# Editing a nanobody against a Legionella longbeachae response regulator

The nanobody covered a surface of this Legionella longbeachae response regulator formed by helices, strands and loops, where hydrophobic and charged side chains lie close together. All structures and binding changes here were computed by a predictive model, and none was measured.

Target sequence: MSLQFDRKNRNSTEENIVLSKNTSFAELRILIVDDNPDIIDSLSMLLRCWDVKVQAFNNGTSALTALDEFYPHIVLLDMGIPDIDGCNVAEKIRQNLQYASIKLVALTGWNQETDRVKSKASGFNEHLAKPVDISDLCKLLNKLIIE

Starting nanobody: QVQLVESGGGPVEAGGSLRLSCAASGRTYRNQAFAWFRQAPGKEREFLSVLRWSSGTTSIADSVKGRFTMSRDPAKITVYLQMNGLKPEDTAVYYCAAIFFPPPPGVVEEDFVNDWGQGTQVTVSS

Computed backbone of the complex, before any changes:
């Protein structure tokens, strides 16, 4: 009743795990964290048109929980999320060494040079001003996936 | 990660032709565009042509329009630059470029380039 099917199921699971671990930027994964649903919808649709894997969350807690399962290459993180300050989210990500390779991009509003110093100290790699210009986004993403 | 290898450069007499090749390797499947640039001695790098991979459509810089043509071989992930009617001012190092996220239509700024090849020298004698 049982024994032959268990072996086949194991082999299928092992192949899925190997394929998942061998993906590089061939399956680029981007996580979006922004409490504005228009931003989530527009960026998600744009990135998916380019065959990017996208998950989006409207709060920092859900985003942090998703990291282990999704393991994004790039996180686009709104600085003004209401539940957890974007800098605190970045700091939590950087405190966990398994996420050291994640590229963090701050989505910032109207900010001065002091805000860029604060965000870099929190572990952000790059910044994009809102409203997000598609040309600037593409240039930034092309820069980030080299590494 | 993408590696780009240009070939087909070399010396050529004015009025002659060359075909440059750029072979892409690594995880290039998702690149949306490839481009050719050149850099003459003492000058800034100049955009020549871009090919959008999915459609095969191309754009050519005005400076070489009618003489240069870009094409692709989808089976090999290879792009070509056919250069006809070569002139001494075409003497330059020619670079292949890969672009993962697509540029806007028209001339491609270098800031869009994800990866560069090492370049191949073209020398056109009078």
């Amino acid at each position: 009743m049982s024994l032959q099917f268990d072996r086949k199921n194991r082999n299928s699971t092992e192949e899925n795990i190997v394929l998942s671990k061998n993906t590089s930027f061939a399956e680029l994964r981007i996580l979006i964290v922004d409490d504005n649903p228009d931003i989530i919808d527009s960026l998600s649709m744009l990135l998916r048109c380019w065959d990017v894997k996208v998950q989006a969350f409207n709060n920092g807690t859900s985003a942090l929980t998703a990291l282990d399962e999704f393991y994004p290459h790039i996180v686009l993180l709104d600085m003004g999320i209401p539940d957890i300050d974007g800098c605190n989210v970045a700091e939590k990500i950087r405190q966990n060494l398994q996420y050291a390779s994640i590229k963090l991009v701050a989505l910032t509003g109207w900010n001065q040079e002091t805000d860029r110093v604060k965000s870099k100290a929190s572990g952000f790699n790059e910044h994009l001003a809102k409203p997000v210009d598609i040309s600037d986004l593409c240039k930034l993403l092309n820069k980030l996936i080299i590494e | 990660q993408v590696q780009l290898v240009e070939s087909g450069g070399g010396p050529v007499e004015a009025g002659g032709s060359l075909r440059l090749s750029c072979a892409a390797s690594g995880r290039t499947y998702r690149n949306q565009a490839f481009a050719w640039f050149r850099q003459a001695p003492g000058k800034e790098r100049e955009f020549l042509s871009v090919l959008r991979w999915s459609s095969g459509t191309t754009s050519i810089a005005d400076s070489v329009k009618g003489r240069f043509t870009m094409s692709r071989d989808p089976a090999k992930i290879t792009v070509y630059l056919q250069m006809n009617g070569l002139k001494p001012e075409d003497t330059a190092v020619y670079y292949c470029a890969a672009i993962f996220f697509p540029p806007p239509p028209g001339v491609v700024e270098e800031d869009f380039v994800n990866d560069w090849g090492q370049g191949t020298q073209v020398t056109v004698s009078s």

Numbering is sequential along each chain and follows no antibody scheme. At the start, the binder made its contacts chiefly through CDR3, the third of its binding loops.

## Design 1: T28I, R30S, F100I

In CDR1, Thr28 had no stable contact and Arg30 grazed target Asp51. CDR3's Phe100 lay against target Ile145. With these edits in the binder, predicted affinity rose, making this the current lead.

The binder shifted. Ile28 packed against target Thr23 and Phe25, Ile100 retained the Ile145 contact, and Ser30 hydrogen-bonded to the Asp51 backbone. CDR1 also formed backbone hydrogen bonds with target Asn22, Ser24 and Ala26. This strand-like pairing probably helped, though no edit was isolated.

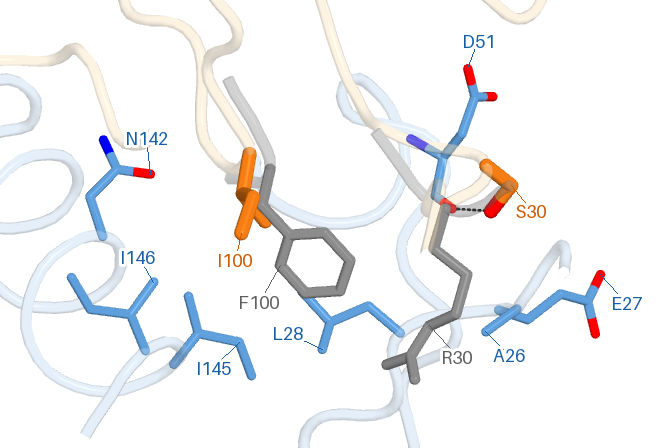
R30S and F100I near target Ala26, Asp51 and Ile145, with the old binder overlaid on the new pose (old side chains gray, new orange, target blue). These views use one predicted model apiece and draw its polar contacts as dashes; the text counts only contacts that most of the models share.

## Design 2: I100Y

Binder Ile100 rested against target Ile145. When I100Y was introduced into the current lead, modelled binding declined, so isoleucine stayed.

Tyr100 still touched Ile145 and made a backbone hydrogen bond to target Asn142, but neighbouring binder Phe101 exchanged target Ile30 for Val52. The larger side chain may have disturbed its seating.

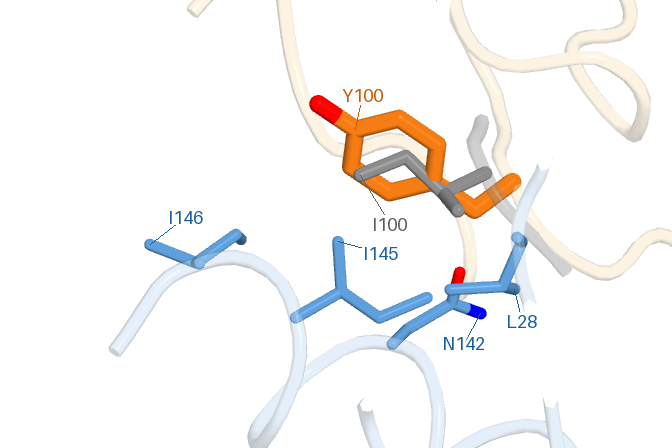
I100Y beside target Asn142, Ile145 and Ile146.

## Design 3: P102L

CDR3's Pro102 only brushed target Trp50 and Cys138. The predicted effect of P102L on binding was positive, and the edit was carried forward.

Leucine made equally little contact, so direct packing did not explain the gain. Binder Pro103 now reached Cys138, suggesting that removing a rigid proline let the loop settle differently.

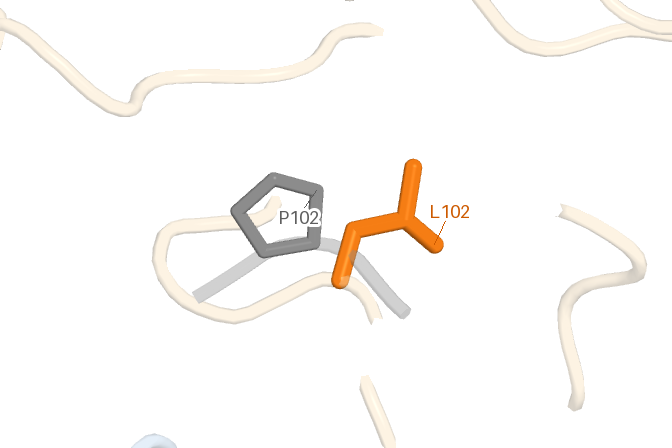
P102L, with no target residue close enough to draw.

## Design 4: F112S

CDR3's Phe112 lay across target Ser135, Cys138 and Lys139, with a backbone hydrogen bond to Asn142. Predicted affinity for the F112S variant went down sharply, and the edit was dropped.

No reliable complex emerged. Small, polar serine probably could not replace the ring's broad cover of this helix.

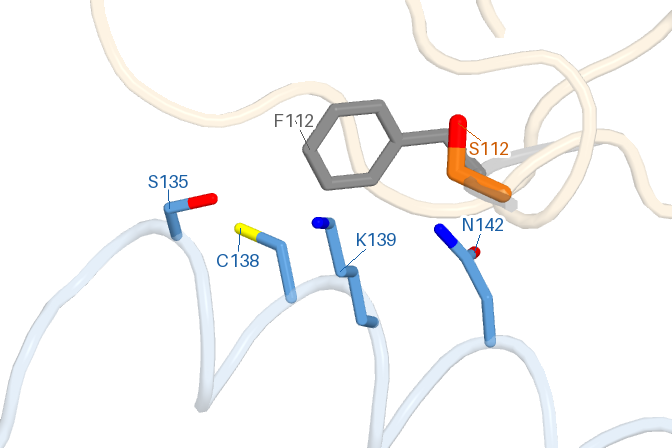
F112S overlaid on the earlier pose, by target Ser135, Cys138 and Lys139.

## Design 5: F101Y

CDR3's Phe101 nestled among target Leu28, Ile30, Trp50, Ile74, Cys138, Leu141, Asn142 and Ile145. With F101Y in the binder, predicted affinity fell steeply, so phenylalanine stayed.

The model could not place the variant with confidence. Tyrosine adds only a hydroxyl, but this largely hydrophobic pocket may offer it neither room nor a hydrogen-bond partner.

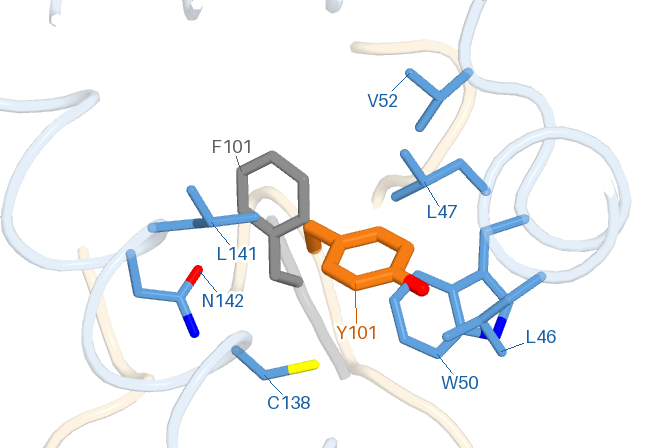
F101Y overlaid on the earlier pose, near target Leu47, Trp50 and Leu141.

## Design 6: R52E

CDR2's Arg52 made glancing contact with target Trp50. When R52E entered the current lead, modelled binding declined, and the edit was set aside.

Glu52 found no lasting partner. Binder Ser54 lost its hydrogen bond to target Asp51, and binder Asn31 left Val52. An added negative charge may be unwelcome near Asp51.

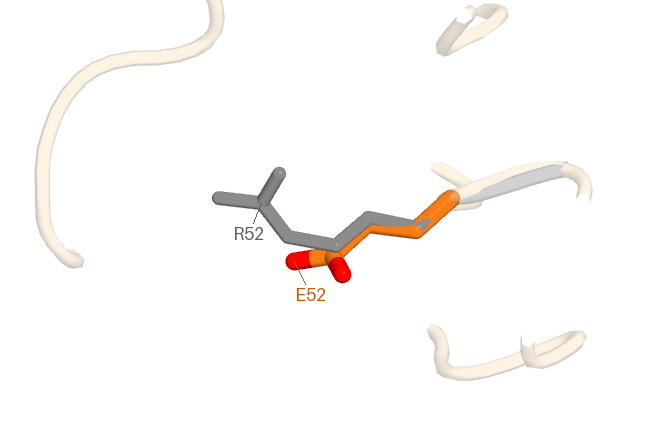
R52E with the old binder overlaid on the new pose and no target residue close enough to draw.

## Design 7: S30W, I99H, D111I

Binder Ser30 hydrogen-bonded to the backbones of target Ala26 and Asp51. In CDR3, Ile99 grazed target Asn142 and Asp111 leaned on Lys139. The predicted effect of these edits was strongly negative, and none was kept.

The pose was uncertain. Tryptophan may have crowded CDR1, or removing the acid beside Lys139 may have hurt, but the causes could not be separated.

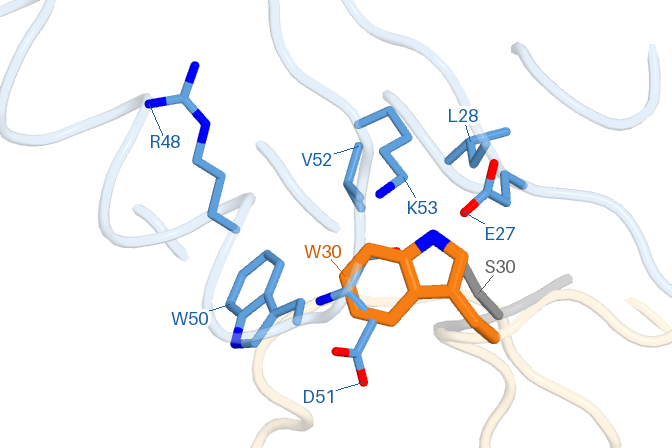
S30W overlaid on the earlier pose, near target Glu27, Asp51 and Lys53.

## Design 8: I28A, S30N, F101Y

Binder Ile28 touched target Thr23 and Phe25, Ser30 bonded to Ala26 and Asp51, and Phe101 filled the pocket. Predicted affinity for this variant dropped heavily, leaving the current lead unchanged.

No dependable pose was found. F101Y had done the same alone, so little could be learned about the CDR1 edits.

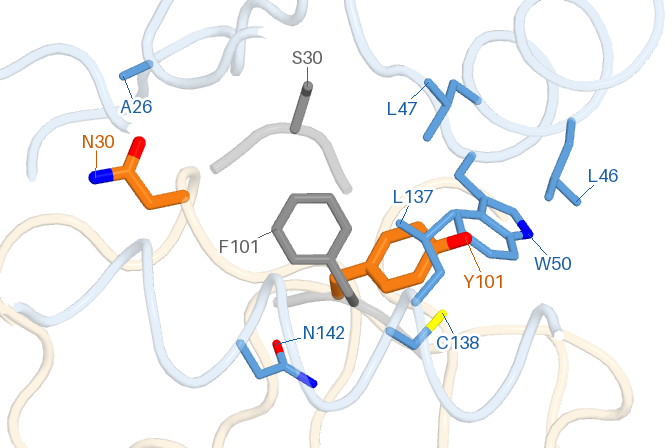
F101Y and S30N overlaid on the earlier pose, near target Ala26, Trp50 and Cys138.

## Design 9: S30R, L102P, F112W

Binder Ser30 bonded to target Ala26 and Asp51, Leu102 brushed Trp50 and Cys138, and Phe112 covered the helix around Lys139. With these edits in place, predicted affinity fell, and they were discarded.

Arg30 kept only the Ala26 bond, and Pro102 packed against Trp50. Trp112 touched Cys138, Lys139 and Asn142 but lacked the Ser135 contact and backbone hydrogen bond. Reversing the helpful P102L probably contributed, so tryptophan's own effect was unclear.

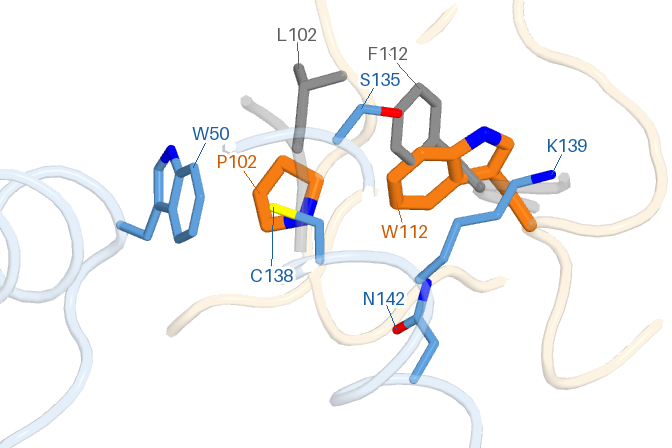
F112W and L102P near target Trp50, Cys138 and Lys139.

## Design 10: N31W, F101I, N114Q

CDR1's Asn31 touched target Trp50 and Val52, and Phe101 occupied the pocket. CDR3's Asn114 met target Asn142 and Ile146, hydrogen-bonding to the former's backbone. Once these edits were introduced, modelled binding declined severely, and none was retained.

The binder had no convincing placement. Isoleucine may have underfilled the pocket, though either other edit could have contributed.

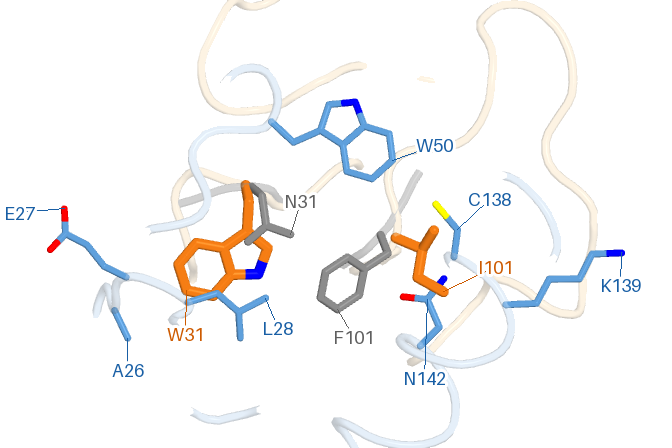
F101I and N31W overlaid on the earlier pose, near target Leu28, Trp50 and Cys138.

## Design 11: R27L, S30E, N114V

CDR1's Arg27 skimmed target Ser24 and Ala26, Ser30 bonded to Ala26 and Asp51, and Asn114 met Asn142 and Ile146. The predicted effect on binding was positive, and this became the current lead.

Glu30 kept the Ala26 bond and formed a salt bridge with target Lys53, despite the like charge of nearby target Glu27. Val114 kept its packing without the hydrogen bond, while Leu27 remained peripheral. The salt bridge was a plausible contributor, but was not tested alone.

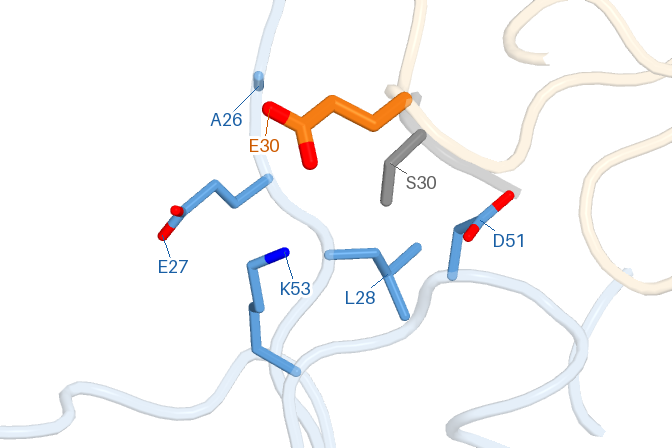
S30E among target Ala26, Glu27 and Lys53.

## Design 12: E30Q, N31S, I100M

Binder Glu30 paired with target Lys53, Asn31 touched Asp51 and Val52, and Ile100 contacted Asn142 and Ile145. Predicted affinity for this variant went far down, and it was dropped.

The binder moved, losing CDR1's backbone bonds to target Asn22 and Ser24. Gln30 lay against target Phe25, Ser31 had no stable partner, and Met100 preserved the old contacts. The damage therefore seemed to centre on CDR1.

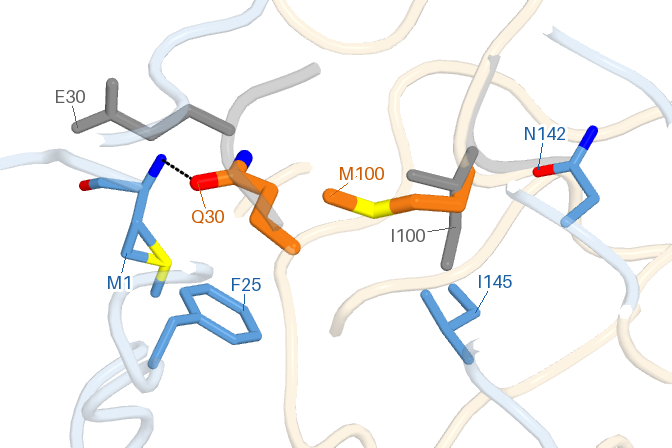
E30Q and I100M near target Phe25, Asn142 and Ile145, with the old binder overlaid on the new pose.

## Design 13: F101N

Binder Phe101 still sat in the pocket lined by target Leu28, Trp50 and Leu141. With F101N in the binder, predicted affinity fell sharply, so the edit was not kept.

No trustworthy pose resulted. Asparagine would probably leave space empty while burying a polar amide among hydrocarbon side chains.

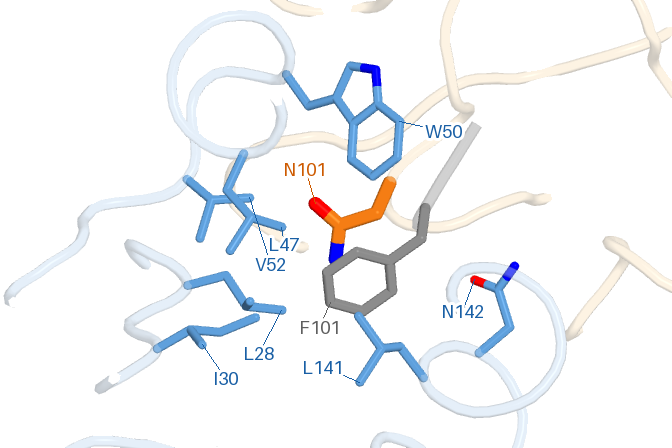
F101N overlaid on the earlier pose, among target Leu28, Trp50 and Leu141.

## Design 14: I100F, E109D, V114N

Binder Ile100 contacted target Asn142 and Ile145, CDR3's Glu109 formed a salt bridge with Lys139, and Val114 touched Asn142 and Ile146. When these edits entered the current lead, modelled binding declined greatly, and all were discarded.

Phe100 and Asn114 maintained their positions' contacts, but Asp109 lost Lys139, perhaps because aspartate is one carbon shorter. The bridge from binder Glu30 to target Lys53 also vanished, so the loss may have had several causes.

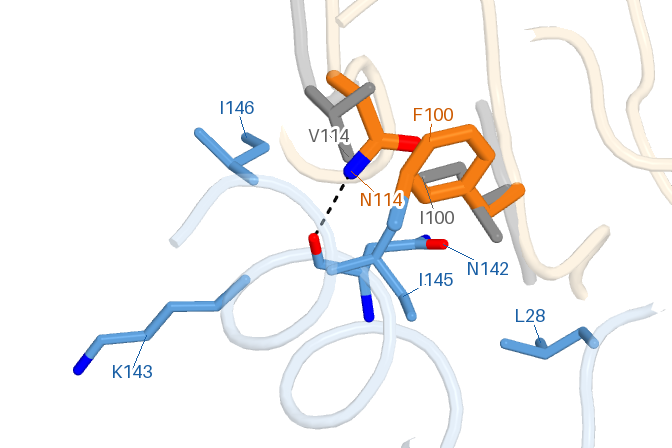
I100F and V114N beside target Asn142, Ile145 and Ile146.

## Design 15: I28F, E109W, F112H

Binder Ile28 lay against target Phe25, with backbone bonds to Ser24 and Ala26. Glu109 and Phe112 both engaged target Lys139. The predicted effect of the edits was strongly negative, and the current lead stood.

The complex could not be modelled reliably. Removing a charge partner and making the neighbouring ring smaller and more polar may both have weakened the hold on the helix.

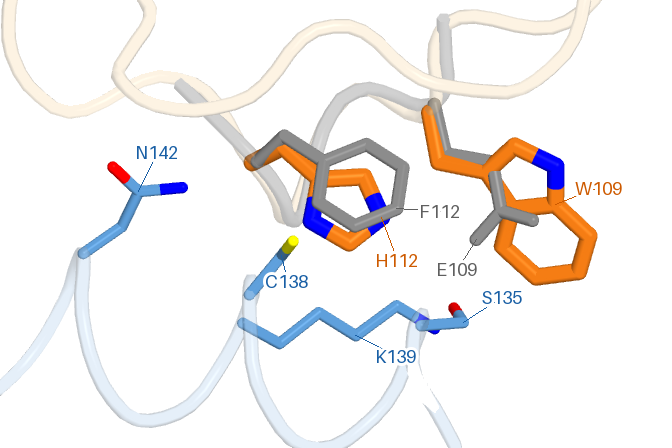
F112H and E109W overlaid on the earlier pose, near target Cys138 and Lys139.

## Design 16: N31M, I100T, L102F

Binder Asn31 touched target Asp51 and Val52, Ile100 contacted Asn142 and Ile145, and Leu102 now made a backbone hydrogen bond to Trp50. Predicted affinity for this variant went down steeply, and it was set aside.

With no credible pose, there were no contacts to explain the result or single out an edit.

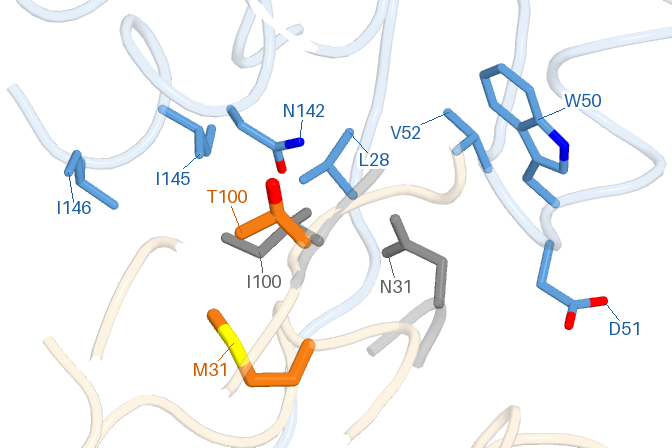
I100T and N31M overlaid on the earlier pose, near target Asp51, Val52 and Ile145.

## Design 17: L27T, I28Q, F101L

Binder Leu27 skimmed target Ser24 and Ala26, Ile28 bonded to both and touched Phe25, and Phe101 filled the pocket. With these edits in the binder, predicted affinity fell heavily, and none was carried forward.

Thr27 had no stable contact, and Gln28 lost the Ser24 bond. Leu101 reached target Trp50, Leu141 and Ile145 but missed Leu28, Ile30, Ile74 and Cys138. Hydrophobicity without the ring's shape appeared insufficient, although the CDR1 edits may have shared responsibility.

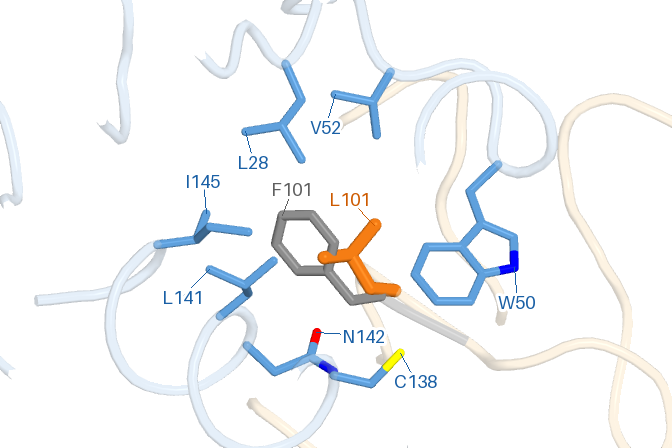
F101L among target Leu28, Trp50, Leu141 and Ile145.

## Design 18: S54G, F101M, F112Y

CDR2's Ser54 hydrogen-bonded to target Asp51, while Phe101 held the pocket and Phe112 the adjacent helix. When these edits were introduced, modelled binding declined markedly, and the current lead was retained.

Gly54 lost its partner, Met101 made the same reduced contacts as leucine had, and Tyr112 touched only target Lys139. Thinner packing at both aromatic sites probably accounted for much of the loss.

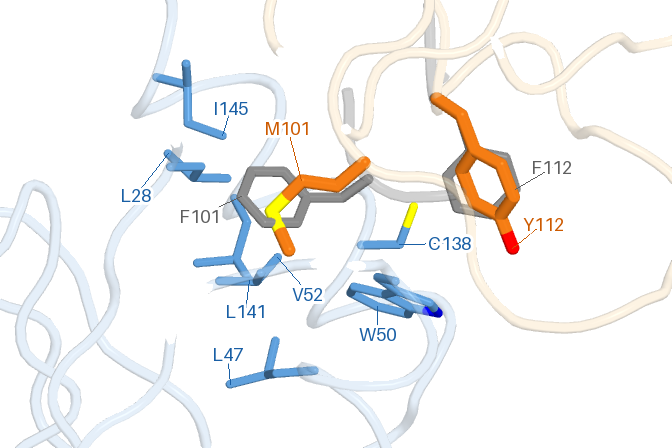
F101M and F112Y near target Trp50, Cys138 and Leu141.

## What this target wants from a binder

Design 11 was the best overall, with a confidently modelled interface and far stronger predicted binding than the start. It carried R27L, T28I, R30E, F100I, P102L and N114V.

Final nanobody: QVQLVESGGGPVEAGGSLRLSCAASGLIYENQAFAWFRQAPGKEREFLSVLRWSSGTTSIADSVKGRFTMSRDPAKITVYLQMNGLKPEDTAVYYCAAIIFLPPPGVVEEDFVVDWGQGTQVTVSS

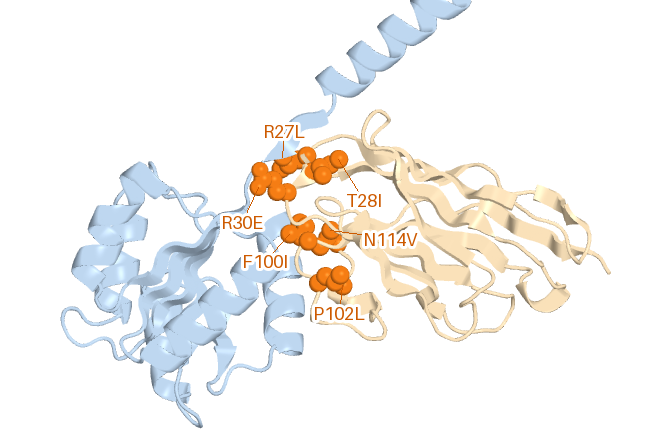
The final complex, with the target pale blue, the binder pale orange and side chains changed from the start as orange spheres.

The predictions favor two phenylalanine anchors in CDR3: Phe101 in the hydrophobic pocket around target Leu28, Trp50 and Leu141, and Phe112 across target Ser135, Cys138 and Lys139. Around them, binder position 100 preferred isoleucine to tyrosine, and position 102 preferred leucine to proline. Valine at 114 appeared compatible with target Asn142 and Ile146.

They also favor CDR1 backbone pairing with target Asn22, Ser24 and Ala26, with binder Ile28 against Phe25. The best design placed Glu30 by target Lys53, Glu109 and Asp111 by Lys139, and Ser54 by Asp51, though these choices were only tested in combination.

The predictions argue against an acid at binder position 52, against shortening Glu109 (less certainly), and above all against small or polar replacements for the anchors. At position 101, even one added hydroxyl was enough for a large predicted loss.